Mutations in a minibinder against a SnoaL-like polyketide cyclase

The target was a SnoaL-like polyketide cyclase from Actinomycetes.

Target sequence: MIKDVVKRFYDEVLNVGDLDVADEIVGPEFAPRGGSVRGPEALKQTARYLRNAIPDLRFDIEDLIAEGDRVAIRWTLRGTHEGDFFGFPATGRPLEVRACVVFRLEDGKVAEIWPVIDSSSLPRAA

Starting binder sequence: MSVLRDLLEAFLRGDDEEVEEILEKNPHYEEYFIRFYIGYNFMGFSEEDLREMLEEFEEEEEEAQ

All structures and binding outcomes here were computed, not measured.

Trial 1 changed D to K at position 49, in the binder's fourth helix, and predicted binding went down. D49 had made a hydrogen bond to target S119 and a salt bridge with target R124. The lysine made neither and rested against target F88 and L122. Losing those bonds while placing a positive charge near an arginine probably explained the drop. The starting design remained the parent.

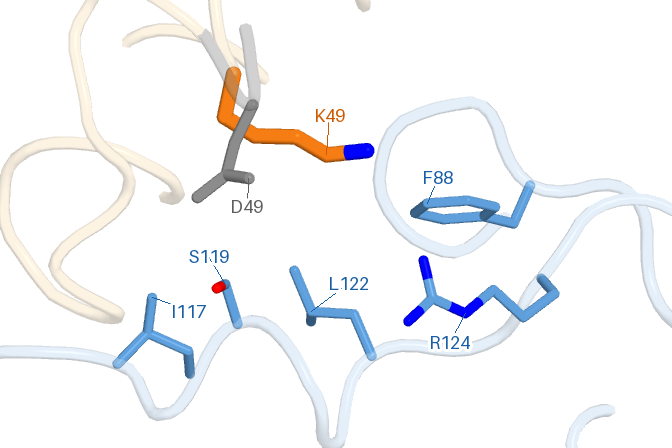
D to K at position 49, with the old side chain gray, the new one orange, and target F88, S119, L122 and R124 blue. Each close-up shows one of several predicted models, with close polar atoms joined by dashes; the text counts only contacts that most of the models share.

Trial 2 combined N to Y at position 41, in the third helix, with G to F at position 44, in the following loop. After these mutations, predicted affinity was far lower. In the parent, N41 and G44 had hydrogen-bonded to the backbone of target P32 and I117, respectively. The variant could not be placed reliably, so its contacts were unknown, though crowding by the new rings was plausible.

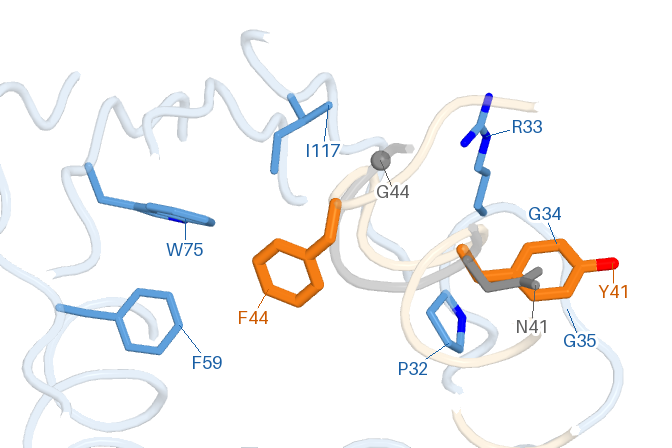
N to Y at position 41 and G to F at position 44, laid onto the parent's pose near target P32, R33, W75 and I117.

In trial 3, carrying Y to H at position 40 in the third helix, the binder was predicted to bind worse than the parent. Y40 had lain against target R33 and bonded to it through the backbone, whereas the histidine only grazed target P115. Binder N41 and F45 also lost hydrogen bonds, suggesting that the tyrosine helped hold this target loop against the binder.

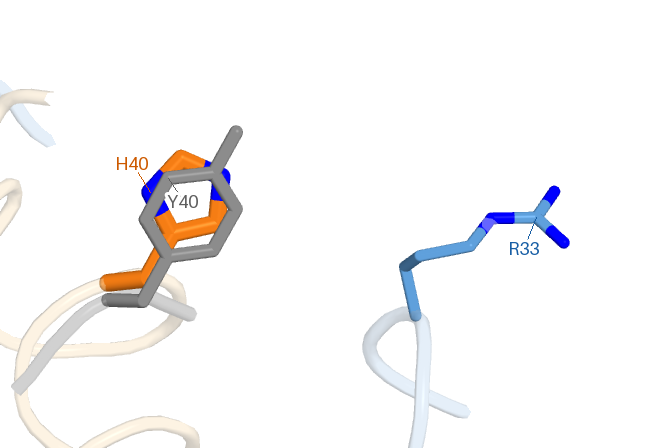
Y to H at position 40, beside target R33.

For G to W at position 44, in trial 4, computed binding was far lower. The glycine had made a main-chain hydrogen bond with target I117, and the variant had no dependable placement. Such a close approach between backbones probably left little room for a large side chain.

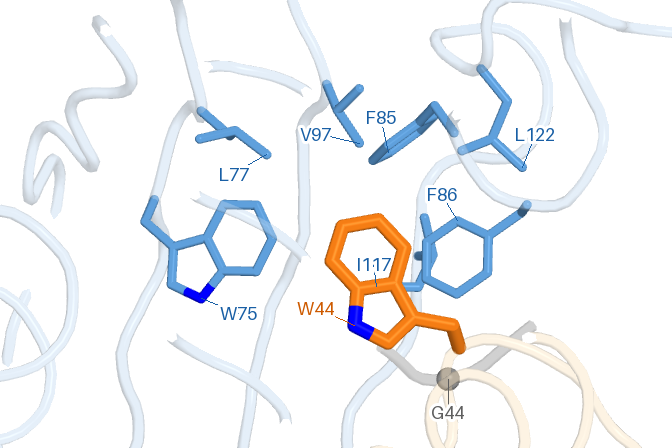
G to W at position 44, among target W75, L77, F85, F86, V97, I117 and L122.

Trial 5 introduced F to Y at position 42, in the third helix, and F to Y at position 45, in the loop. Predicted binding fell steeply. F42 had occupied a largely nonpolar pocket formed by target F9, F30, P32, L43, T46 and I113, while F45 had touched target F86, I117 and L122. Burying hydroxyl groups there may have been costly, but the variant's pose was too uncertain to tell.

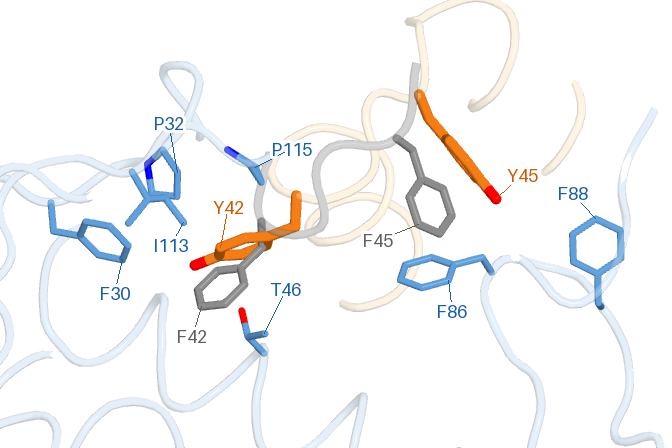
F to Y at positions 42 and 45, with target F30, P32, T46, F86, F88 and I113.

Trial 6 made the F to Y mutation at position 42 alone, after which modelled affinity was again far lower. The tyrosine stayed in the pocket and hydrogen-bonded to the backbone of target A42, but lost contact with target F9. The new bond apparently did not repay the cost of fitting a polar group there. This mutation was enough for a large loss without any change at position 45.

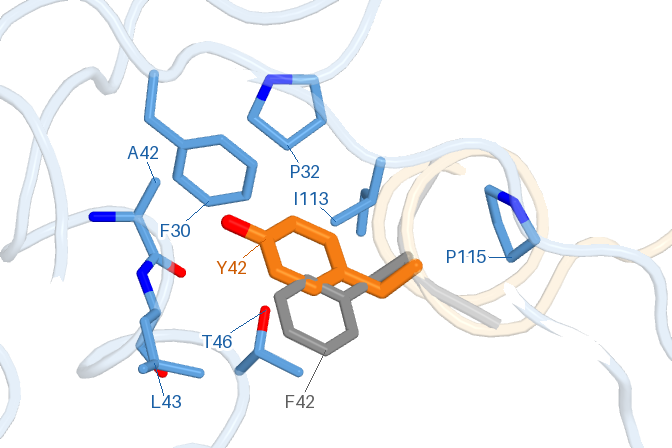
F to Y at position 42, with target F30, P32, A42, L43, T46 and I113.

With F to W at position 42, the binder in trial 7 was expected to bind worse than the parent. The tryptophan kept the phenylalanine's partners, reached target A42 and hydrogen-bonded to target T46. However, binder G44 lost its bond to target I117. The larger ring may have fitted only by displacing the neighbouring binder loop.

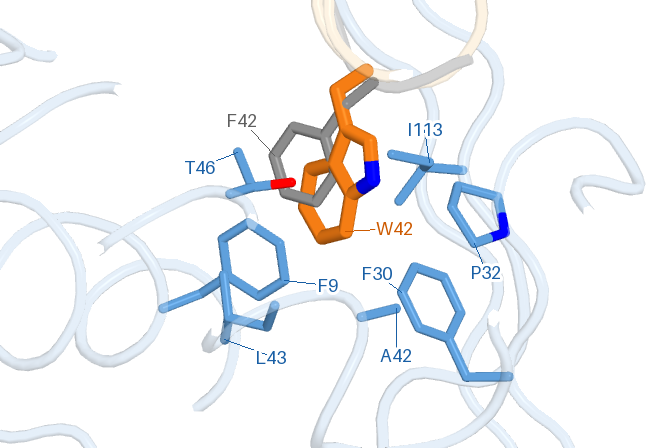
F to W at position 42, with target F9, F30, A42, T46 and I113.

For E to R at position 56, in the fourth helix, trial 8 gave higher predicted binding. The glutamate had rested against target G87 and P89. The arginine lay along target G87 and F88 and hydrogen-bonded to the backbone of F86. Arginine can donate to a backbone carbonyl, as a charged glutamate cannot, which probably helped. The gain came even though binder D49 lost its salt bridge, and this variant became the parent.

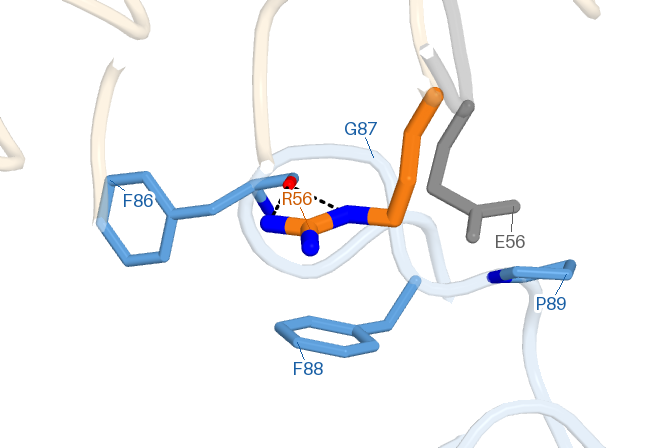
E to R at position 56, beside target F86, G87, F88 and P89.

Trial 9 paired I to M at position 34 with Y to I at position 37, both in the third helix, and computed binding rose. I34 had only brushed target Q45, while the longer, flexible methionine settled against Q45 and Y49. I37 touched target G34 and G35, giving up the tyrosine's contact and hydrogen bond with target V37. Binder F11 also gained contact with target R33 and G34. The methionine's reach was a plausible benefit, but neither mutation was tested alone. Both were carried forward in the new parent.

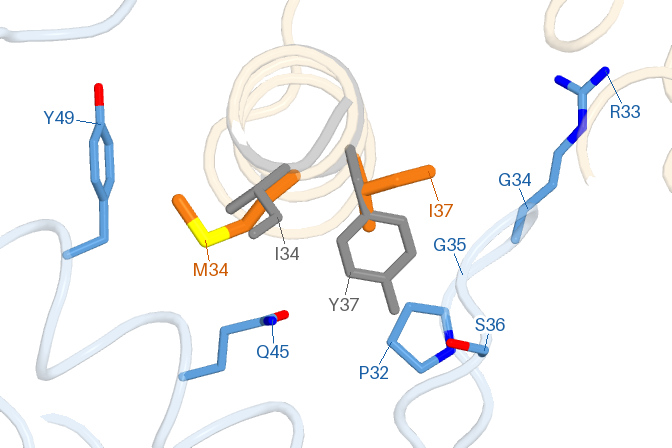
I to M at position 34 and Y to I at position 37, with target R33, G34, G35, Q45 and Y49.

After Y to L at position 40 and D to E at position 49, in trial 10, predicted affinity was lower. Y40 had leaned on target R33 and hydrogen-bonded to it, but the leucine scarcely reached it, and binder F11 lost its bond to the same arginine. E49 preserved the hydrogen bond to target S119. The contacts pointed toward position 40, although the pairing left the cause open.

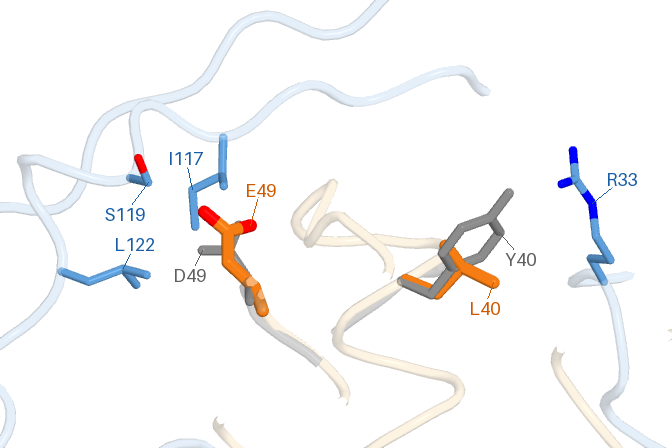
Y to L at position 40 and D to E at position 49, with target R33, I117, S119 and L122.

Carrying F to I at position 11, in the first helix, the binder in trial 11 was predicted to bind about as well as the parent. The isoleucine did not maintain the phenylalanine's contacts with target R33 and G34, and binder L12 lost its backbone bond to R33. These contacts seemed to contribute little. The parent was kept.

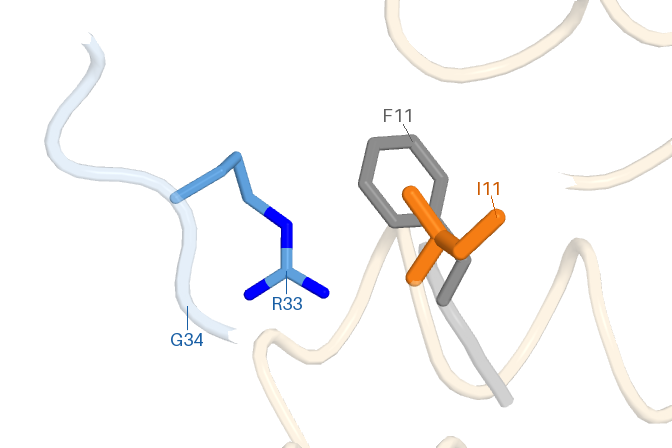
F to I at position 11, near target R33 and G34.

For F to W at position 45, in trial 12, modelled binding was much lower. The tryptophan retained contact with target F86, I117 and L122 and added F88. The contacts did not explain the loss, though the bulkier ring may have fitted this nonpolar patch poorly.

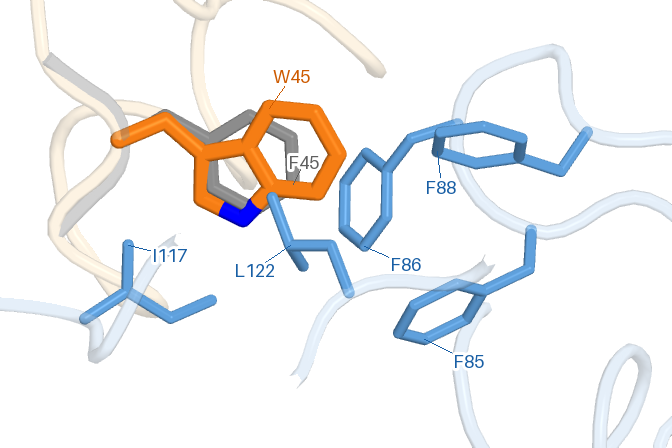
F to W at position 45, among target F85, F86, F88, I117 and L122.

Trial 13 changed D to A at position 16, in the second helix, and predicted binding hardly moved. The aspartate had only skimmed target G34, and the alanine made no lasting contact, as suited a peripheral position. Binder Y40 lost its hydrogen bond to target R33 at no evident cost. The mutation was not kept.

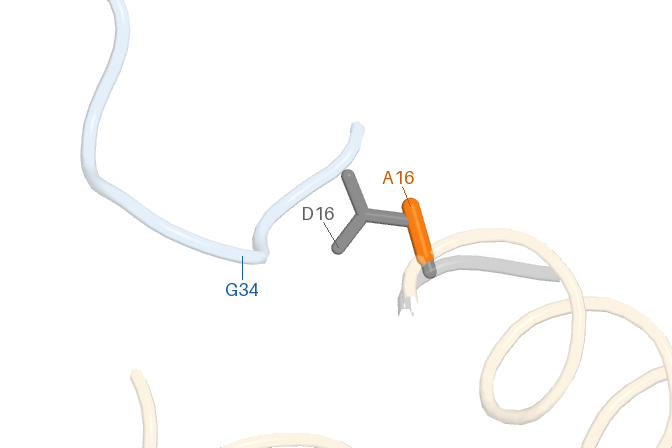
D to A at position 16, near target G34.

After I to N at position 38, in the third helix, and R to V at position 56, computed affinity in trial 14 was far lower. I38 had nestled among target Q45, T46, Y49 and F86, of which the polar asparagine kept only F86. The short valine lost the arginine's hold on the target loop from F86 to F88, and binder M34 came away from target Q45 and Y49. Either mutation could have driven the loss.

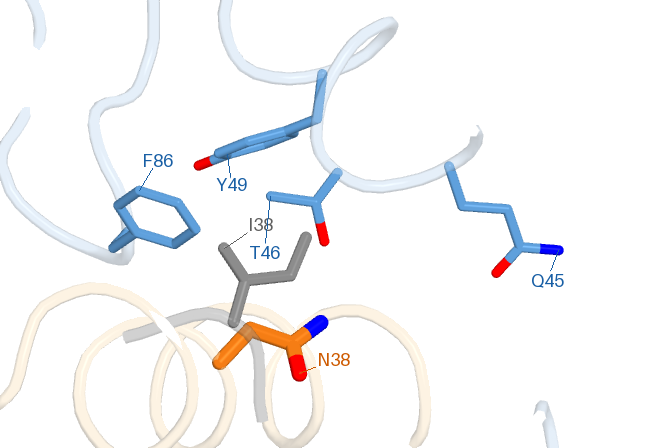
I to N at position 38, with target Q45, T46, Y49 and F86.

With F to V at position 57, in the fourth helix, the binder in trial 15 was expected to bind less well than the parent. The phenylalanine had lain against target G87, which the valine hardly reached. Glycine leaves its backbone open to a flat ring, and the smaller, branched side chain probably could not cover it.

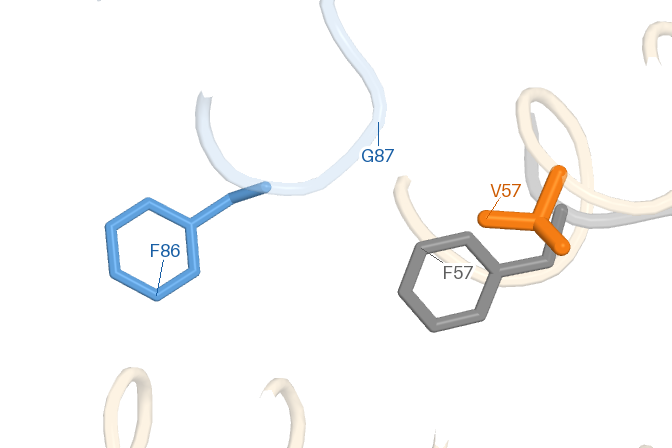
F to V at position 57, beside target F86 and G87.

For M to F at position 53, also in the fourth helix, predicted binding in trial 16 was far lower. The phenylalanine kept the methionine's contact with target F86 and added G87, while binder R35 no longer rested against target D84. These modest changes did not account for so large a drop, but a rigid ring may have been awkward where a flexible chain had fitted.

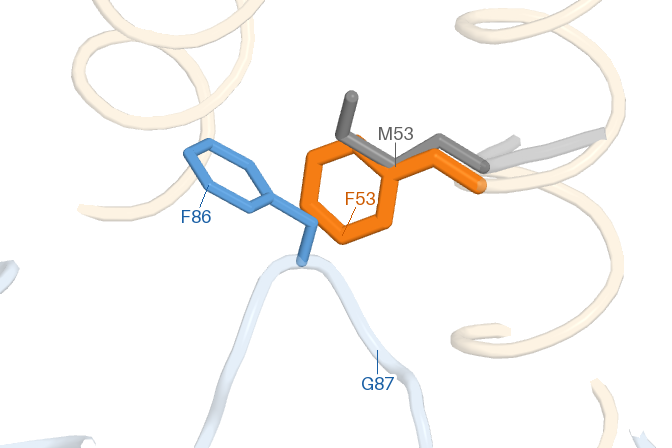
M to F at position 53, beside target F86 and G87.

Trial 17 combined N to W at position 41 with F to E at position 42, and modelled binding declined. W41 spread over target F30, A31 and P32 but lacked the asparagine's bond to the backbone of target R33. E42 hydrogen-bonded to target T46 and touched I113, leaving the rest of the pocket without contact. Binder F11 also left the target. A charge in that pocket was probably unfavorable, although its effect could not be separated from the tryptophan's.

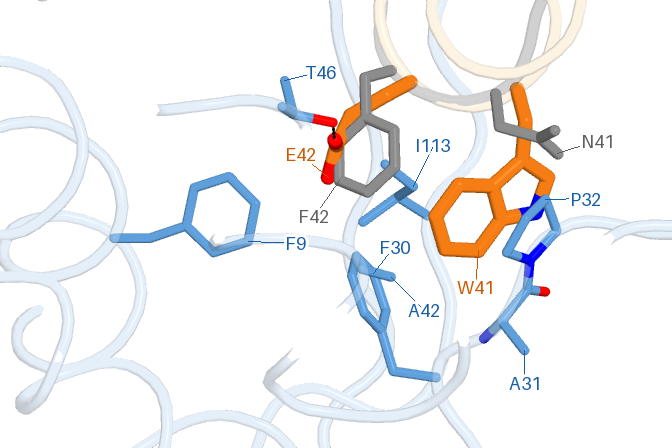
N to W at position 41 and F to E at position 42, with target F9, F30, A31, P32, T46 and I113.

After L to D at position 12, in the first helix, and N to V at position 41, predicted affinity in trial 18 was much lower. Both positions lost their hydrogen bonds to target R33, and the valine, whose side chain cannot form one, touched only target P32. The binder shifted, and its G44 lost the bond to target I117. The loss may have reflected this wider rearrangement, which could not be assigned to either mutation.

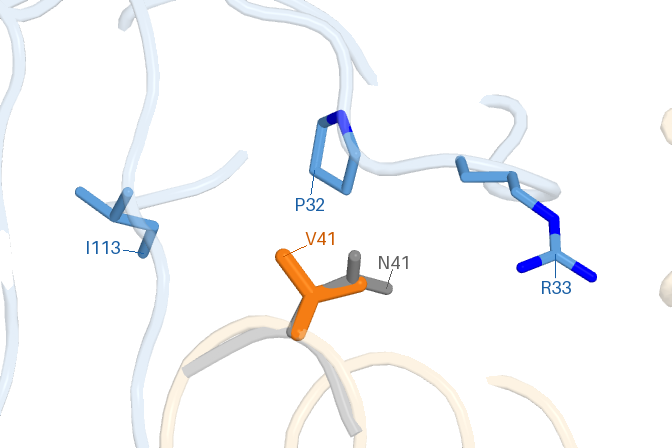
N to V at position 41, with target P32, R33 and I113.

Carrying I to D at position 37, the binder in trial 19 was predicted to bind much like the parent. The isoleucine had sat against target G34 and G35, while the aspartate made only glancing contacts along that loop. Binder F11 lost its hold on target R33, and binder R35 gained contact with target F86. Position 37 appeared not to need a nonpolar side chain, and the parent was retained.

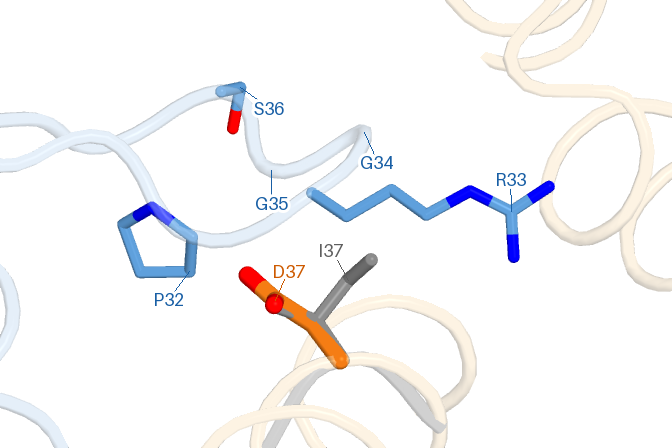
I to D at position 37, along target P32, R33, G34, G35 and S36.

The best design came from trial 9 and was predicted to bind far better than the start, with a confidently modelled interface. It carried I to M at position 34, Y to I at position 37 and E to R at position 56.

Final binder sequence: MSVLRDLLEAFLRGDDEEVEEILEKNPHYEEYFMRFIIGYNFMGFSEEDLREMLERFEEEEEEAQ

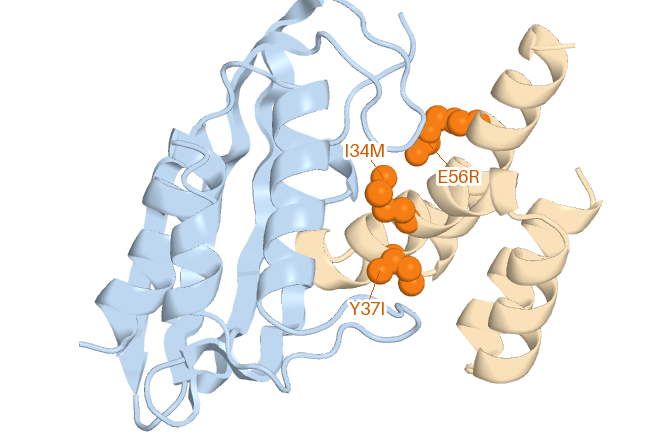
The final complex, with the target pale blue, the binder pale orange and the side chains that differ from the start as orange spheres.

The predictions favored a binder anchored by its third helix and the following loop. Phenylalanine at position 42 suited the nonpolar pocket around target F9, F30, L43 and I113 better than tyrosine or tryptophan did. Glycine at position 44 allowed a backbone bond to target I117, and phenylalanine was preferred to tryptophan at position 45. Tyrosine at position 40 was favored against target R33. Isoleucine at position 38 and a hydrogen-bonding asparagine at position 41 also looked worth keeping, though they were only changed alongside other residues.

Along the target loop from F86 to F88, the predictions favored a flexible methionine at binder position 53, a long hydrogen-bond donor such as arginine at 56 and an aromatic ring at 57. Aspartate was preferred to lysine at position 49, near target S119. Binder M34 and I37 helped as a pair, while positions 11, 16 and 37 tolerated the replacements tried afterward. The changes to avoid were added bulk at positions 42, 44, 45 and 53, polar groups in the pocket around position 42, and smaller side chains at 40 and 57. Extra contacts alone were a poor guide, since several larger residues touched more of the target and still lowered predicted binding.